Shaping a minibinder against Spiroplasma SepF

The target, the cell division protein SepF from Spiroplasma: MAAWWKIPKVSEKTETEALTTSNNPFISNKISSTFEEFSPKNYEDVEAIANALVLQKLVKLNLQNTVISDRRRIIDFLCGIAYVLNFDVKKNDIDVYEFKPNK

The starting design, an 87-residue minibinder: SLREELIESAKEIIEFMEENGMKLGKILLQAILIEAEEEKYPKFVDRSVIRGGYDEDVYKSMSEEDQKKLDELIDEFMRLYKEILNQ

The site is a largely helical face of SepF, with Y43, E47, A50 and V54 on one stretch and F77, I81, Y83, V84 and L85 on another. The binder lays its second helix across this face, with loop residues reaching in alongside. All structures and binding effects here are computed, not measured. Each variant is compared with the baseline, the best design so far.

We begin with A31I. Binder A31, on the second helix, rests against target V84 and L85. With isoleucine there, the design is likely a far poorer binder than the baseline. The new side chain reaches target W4, V54, I81 and L85, but the pose shifts, and binder L24, I27 and E35 lose their contacts with target E47, A50 and V84, respectively. The branched side chain probably needs more room than this close fit allows.

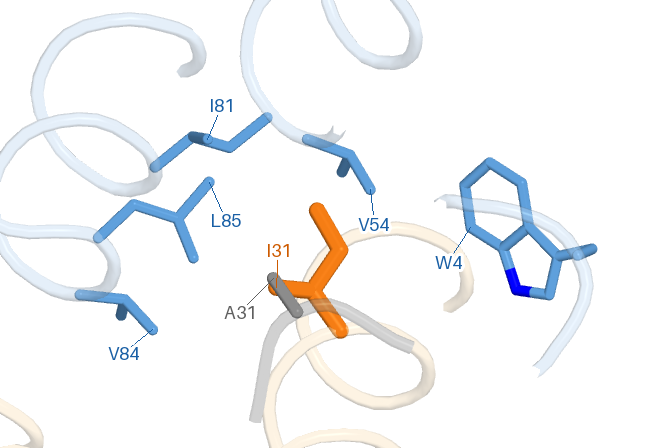
A31I near target W4, V54, I81, V84 and L85, with the old side chain gray, the new one orange and target residues blue. Each close-up shows one of several predicted models, with close polar atoms joined by dashes; the text goes by what most predictions agree on, which may be fewer bonds.

Y54L edits a binder loop tyrosine that leans on target F77 and hydrogen bonds through its backbone to target Y43. Against SepF, Y54L makes for an essentially unchanged binder in the prediction. The pose shifts and the hydrogen bond disappears, while leucine packs against target Y43, R73 and F77. That packing may offset the loss. Tyrosine stays.

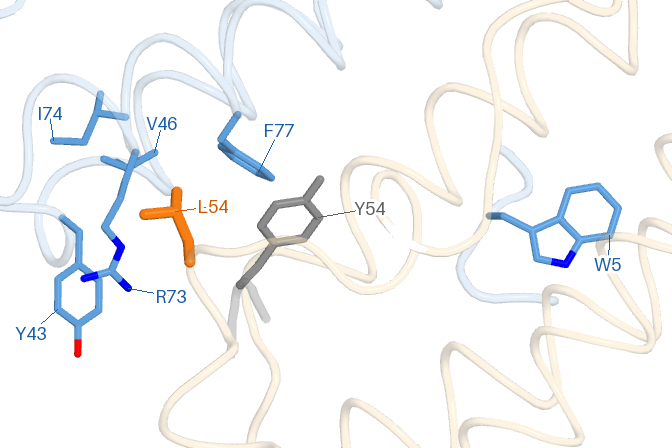
Y54L near target Y43, R73 and F77.

I27S alters the second helix where isoleucine lies against target E47 and A50. Our model suggests that I27S severely hinders recognition of the target. No reliable bound arrangement emerges, so there are no new contacts to read. Small, polar serine presumably cannot replace the nonpolar surface that covers A50 and the stem of E47.

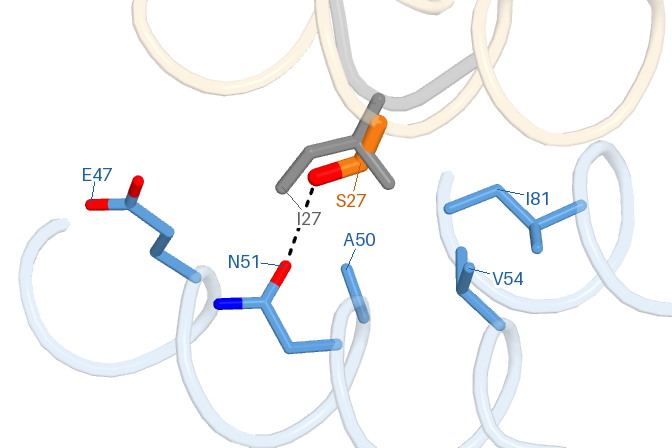
I27S near target E47, A50 and N51.

I27L swaps the same isoleucine, over target E47 and A50, for its isomer. This change is predicted to hurt binding badly. Leucine only grazes target E47, A50 and N51, although binder L24 picks up target V46. Since size and greasiness are preserved, shape is the likely issue: leucine branches one carbon farther from the backbone.

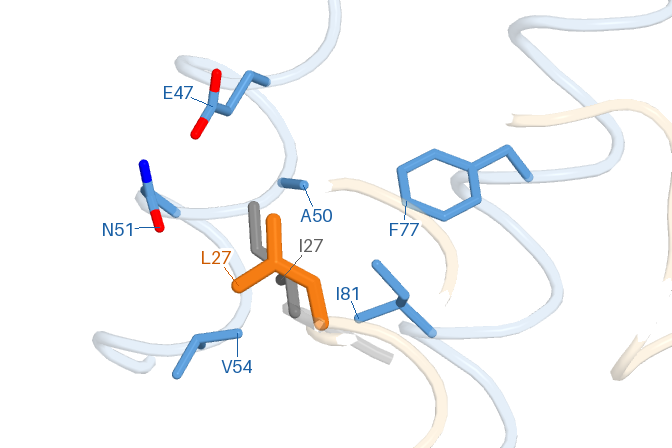
I27L near target E47, A50 and N51.

Y54F removes the hydroxyl from the binder tyrosine that meets target Y43 and F77. When it is introduced into the baseline, predicted binding declines. Phenylalanine contacts target Y43, R73, D76 and F77, without the backbone hydrogen bond. Leucine also lacked both bond and hydroxyl yet was tolerated, so the contacts do not explain the difference.

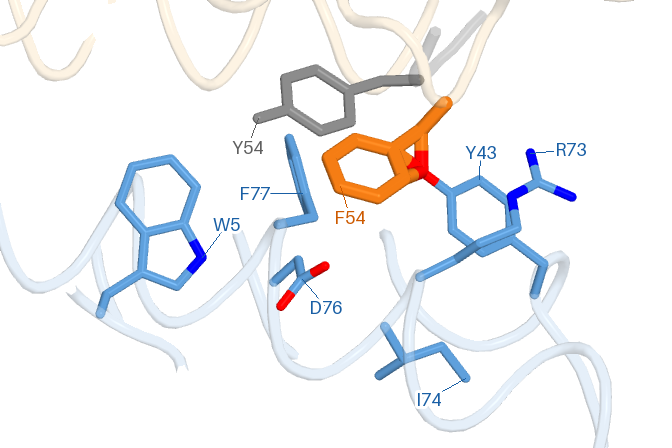
Y54F near target Y43, R73, D76 and F77.

The next edit is L24S, at a second-helix leucine nestled among target Y43, E47 and F77. The computed outcome for binding is a steep decline. The model cannot place this binder with confidence. Leucine probably serves as a hydrophobic anchor between the two aromatic residues, a space serine is too short and polar to fill.

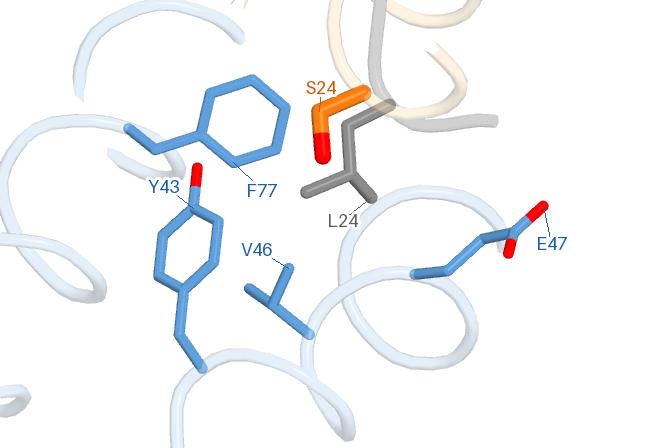
L24S near target Y43, V46, E47 and F77.

V49E puts a negative charge on the binder's third helix, where valine has no lasting contact with SepF. The variant is likely on par with the baseline. Glutamate finds no steady partner either, which probably explains the indifference, though binder Y54 gains some packing against target Y43. The edit is not kept.

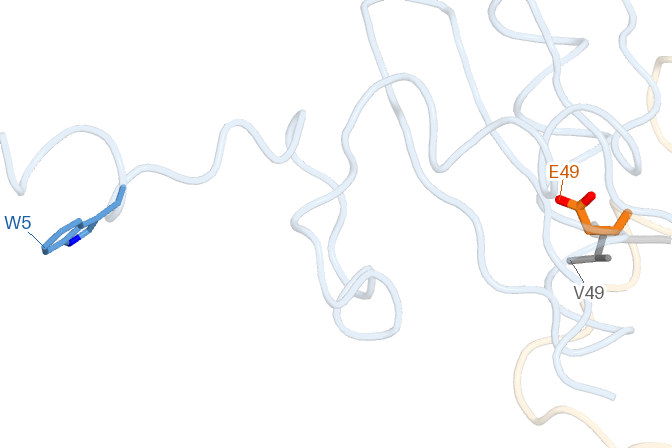
V49E with target W5 nearby.

E35Q neutralizes a second-helix glutamate that lies along target V84 and L85. It makes for a binder of about the same predicted strength. Glutamine still packs against V84 and hydrogen bonds to its backbone, but no longer meets L85. The exchange seems even, suggesting that the charge is dispensable here. The baseline keeps glutamate.

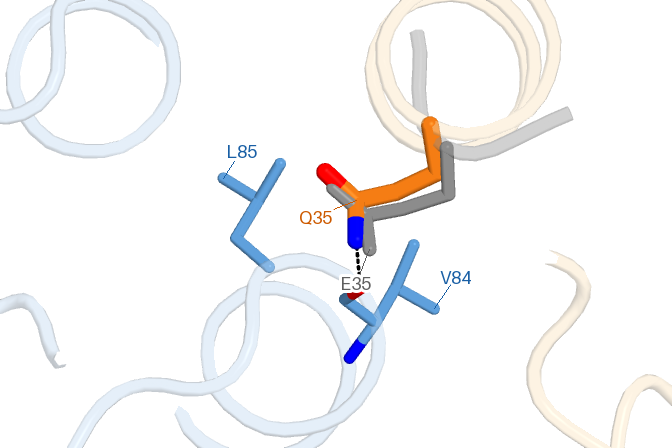
E35Q near target V84 and L85.

S48A changes another third-helix residue with no consistent target contact. Our model suggests that it does not appreciably affect recognition. Alanine also stays clear of SepF. It generally suits a helix better than serine does, but no benefit shows here, and serine remains.

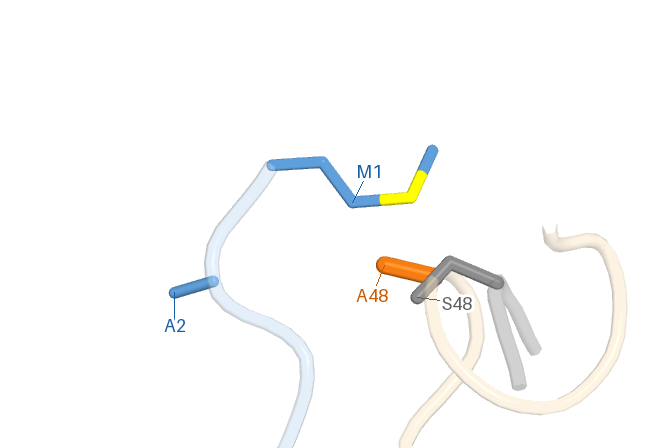
S48A with target M1 and A2 nearby.

F44G strips the side chain from a binder loop residue whose ring packs against target Y83. The change is predicted to help binding. The backbone of G44 now hydrogen bonds to Y83. Losing the ring and gaining glycine's flexibility may let the loop settle more comfortably against the target; an aromatic contact is not automatically worth having. F44G becomes the baseline.

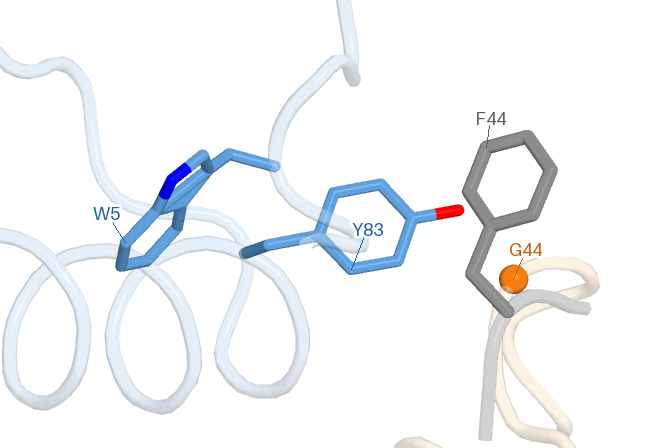
F44G near target W5 and Y83.

R79K exchanges one positive residue for another on the binder's fifth helix, where arginine has no stable contact with the target. When it enters the new baseline, predicted binding holds steady. Lysine likewise engages nothing, as expected so far from the site. A hydrogen bond that binder Y54 makes to target W4 in this baseline disappears at no evident cost. Arginine is retained.

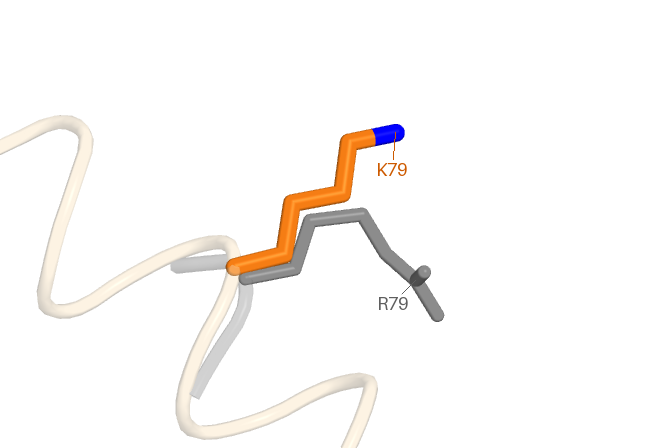
R79K, with no target residue close enough to draw.

With I27V, the binder isoleucine covering target E47 and A50 is shortened by one carbon. The modelled outcome for binding is a decline. Valine holds on to A50 but loses E47. The setback is milder than those with serine or leucine on the earlier baseline, which suggests that branching next to the backbone preserves part of the fit, while isoleucine's extra reach completes it.

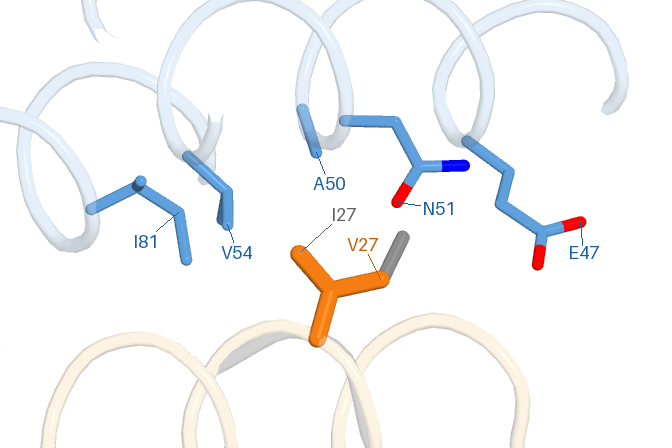
I27V near target E47 and A50, with the old binder laid onto the new pose.

I32F places an aromatic ring on the second helix, where isoleucine presses against target V84. The result is likely a much poorer binder than the baseline. Phenylalanine hardly reaches V84, and the hydrogen bonds from binder G44 to target Y83 and from binder Y54 to target W4 and Y43 are lost. New links, including a salt bridge from binder E35 to target K103, do not compensate. The rigid ring probably fits badly and unsettles the loops.

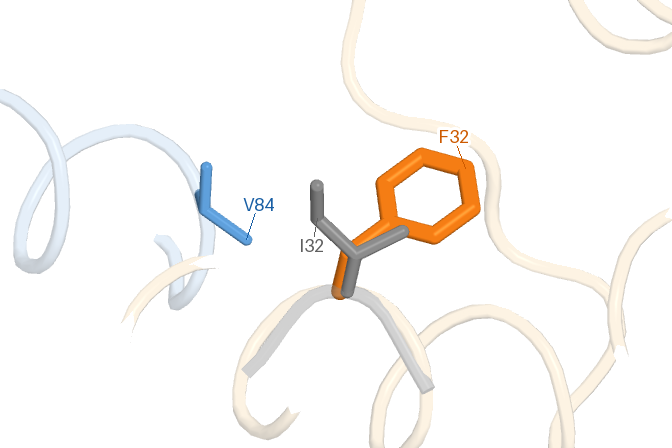
I32F beside target V84.

I34R introduces a long, charged side chain at a second-helix position that only brushes target V54. Against SepF, it makes for a far worse binder in the model. Arginine packs against V54 and hydrogen bonds to its backbone, and binder L28 and I45's predecessor V45 both gain contact with target V84. However, binder E35 slips off V84, and binder G44 and Y54 lose their bonds to target Y83 and W4. Accommodating a bulky charge beside a nonpolar residue may cost more than it returns.

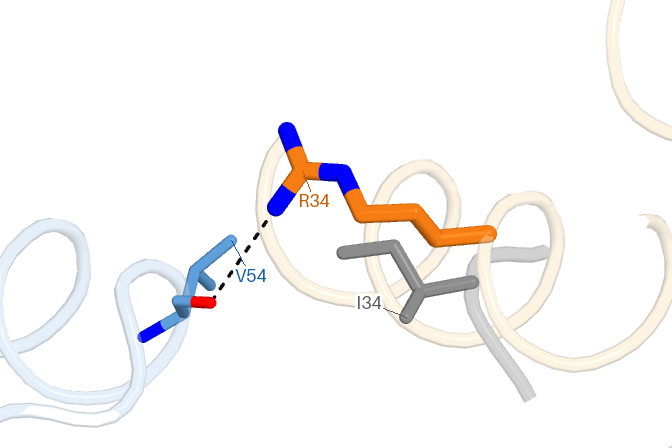
I34R beside target V54.

V45I adds a carbon to a binder loop valine that makes only glancing contact with target V84. Our model suggests that V45I enhances recognition. Isoleucine still only skims V84, so direct packing does not explain the gain. Elsewhere, binder E35 and E38 form salt bridges with target K103, which also comes near the like charge of binder K40. The G44 hydrogen bond to target Y83 is lost, so that bond appears not to be essential. A subtle repositioning of the loop is a plausible cause. The baseline is now F44G/V45I.

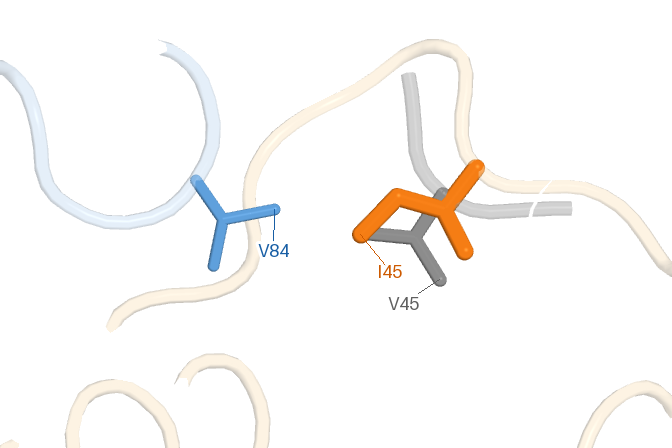
V45I beside target V84.

I27L is now tried on this baseline, where binder I27 still rests on target E47 and A50. The change is predicted to hurt binding severely. This time leucine packs against target E47, N51 and V54, but misses A50. In neither background does leucine sit firmly on A50, supporting the inference that this spot selects for shape.

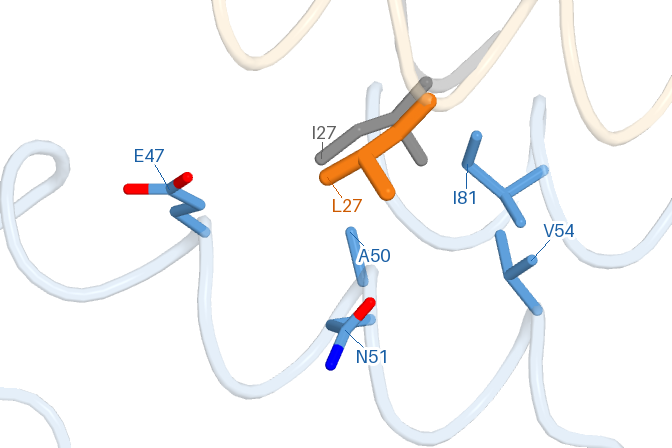
I27L on the F44G/V45I baseline, near target E47, A50, N51 and V54.

L24S also returns, replacing the binder leucine set among target Y43, E47 and F77. When it is introduced into this baseline, predicted binding falls sharply. Here a pose is available: serine hydrogen bonds to Y43 and touches F77, but loses E47, while binder Y54 trades its backbone bond to target Y43 for packing. A polar contact appears to be a poor substitute for leucine's hydrophobic bulk.

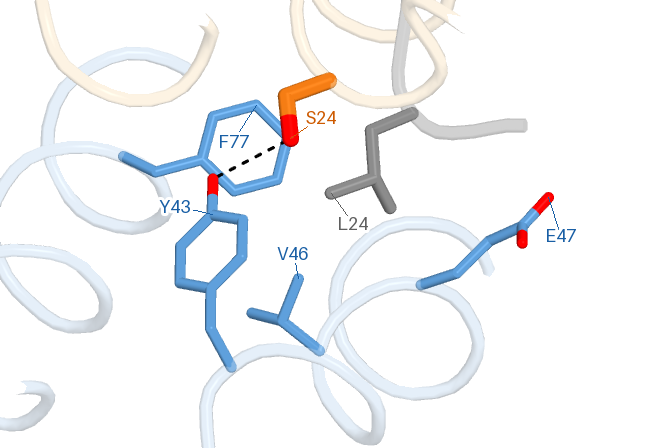
L24S on the F44G/V45I baseline, near target Y43, E47 and F77.

The best design overall is F44G/V45I, which has a confidently modelled interface and is predicted to bind far better than the starting design.

Its sequence: SLREELIESAKEIIEFMEENGMKLGKILLQAILIEAEEEKYPKGIDRSVIRGGYDEDVYKSMSEEDQKKLDELIDEFMRLYKEILNQ

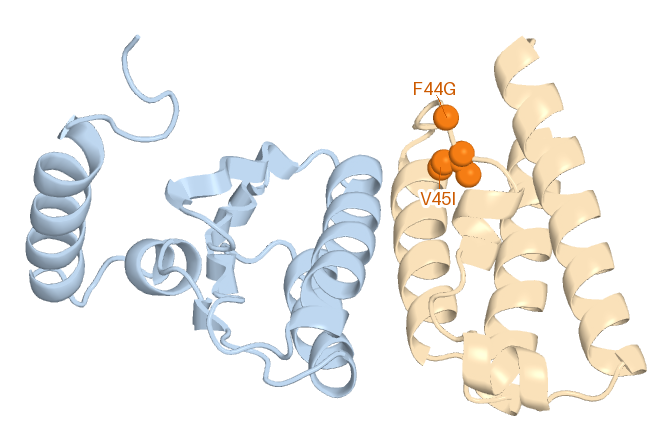
The final complex, with the target pale blue, the binder pale orange and the side chains changed by F44G/V45I as orange spheres.

What the predictions favor against SepF is a closely fitted, mostly nonpolar helix face. Binder position 24 wants a hydrophobic side chain like leucine among target Y43, E47 and F77. Position 27 prefers isoleucine over target E47 and A50, with serine, leucine and valine all falling short. Toward target V84 and L85, position 31 favors small alanine, and position 32 favors isoleucine over an aromatic ring. Isoleucine also suits position 34, near target V54, better than arginine does. Binder L28 on target I81 and P42 on target Y83 and V84 complete the packing, though neither is varied here.

In the loop beside target Y83 and V84, the predictions favor glycine at binder position 44 and isoleucine at 45. Position 54, by target Y43 and F77, accepts tyrosine or leucine more readily than phenylalanine. Binder E35 and E38 pair with target K103, although glutamine serves equally at 35 in the starting design, and positions 48, 49 and 79 tolerate the edits tried. The things to avoid are shrinking the hydrophobic anchors, adding bulk at positions 31, 32 or 34, and trusting a new hydrogen bond or salt bridge to make up for disturbed packing.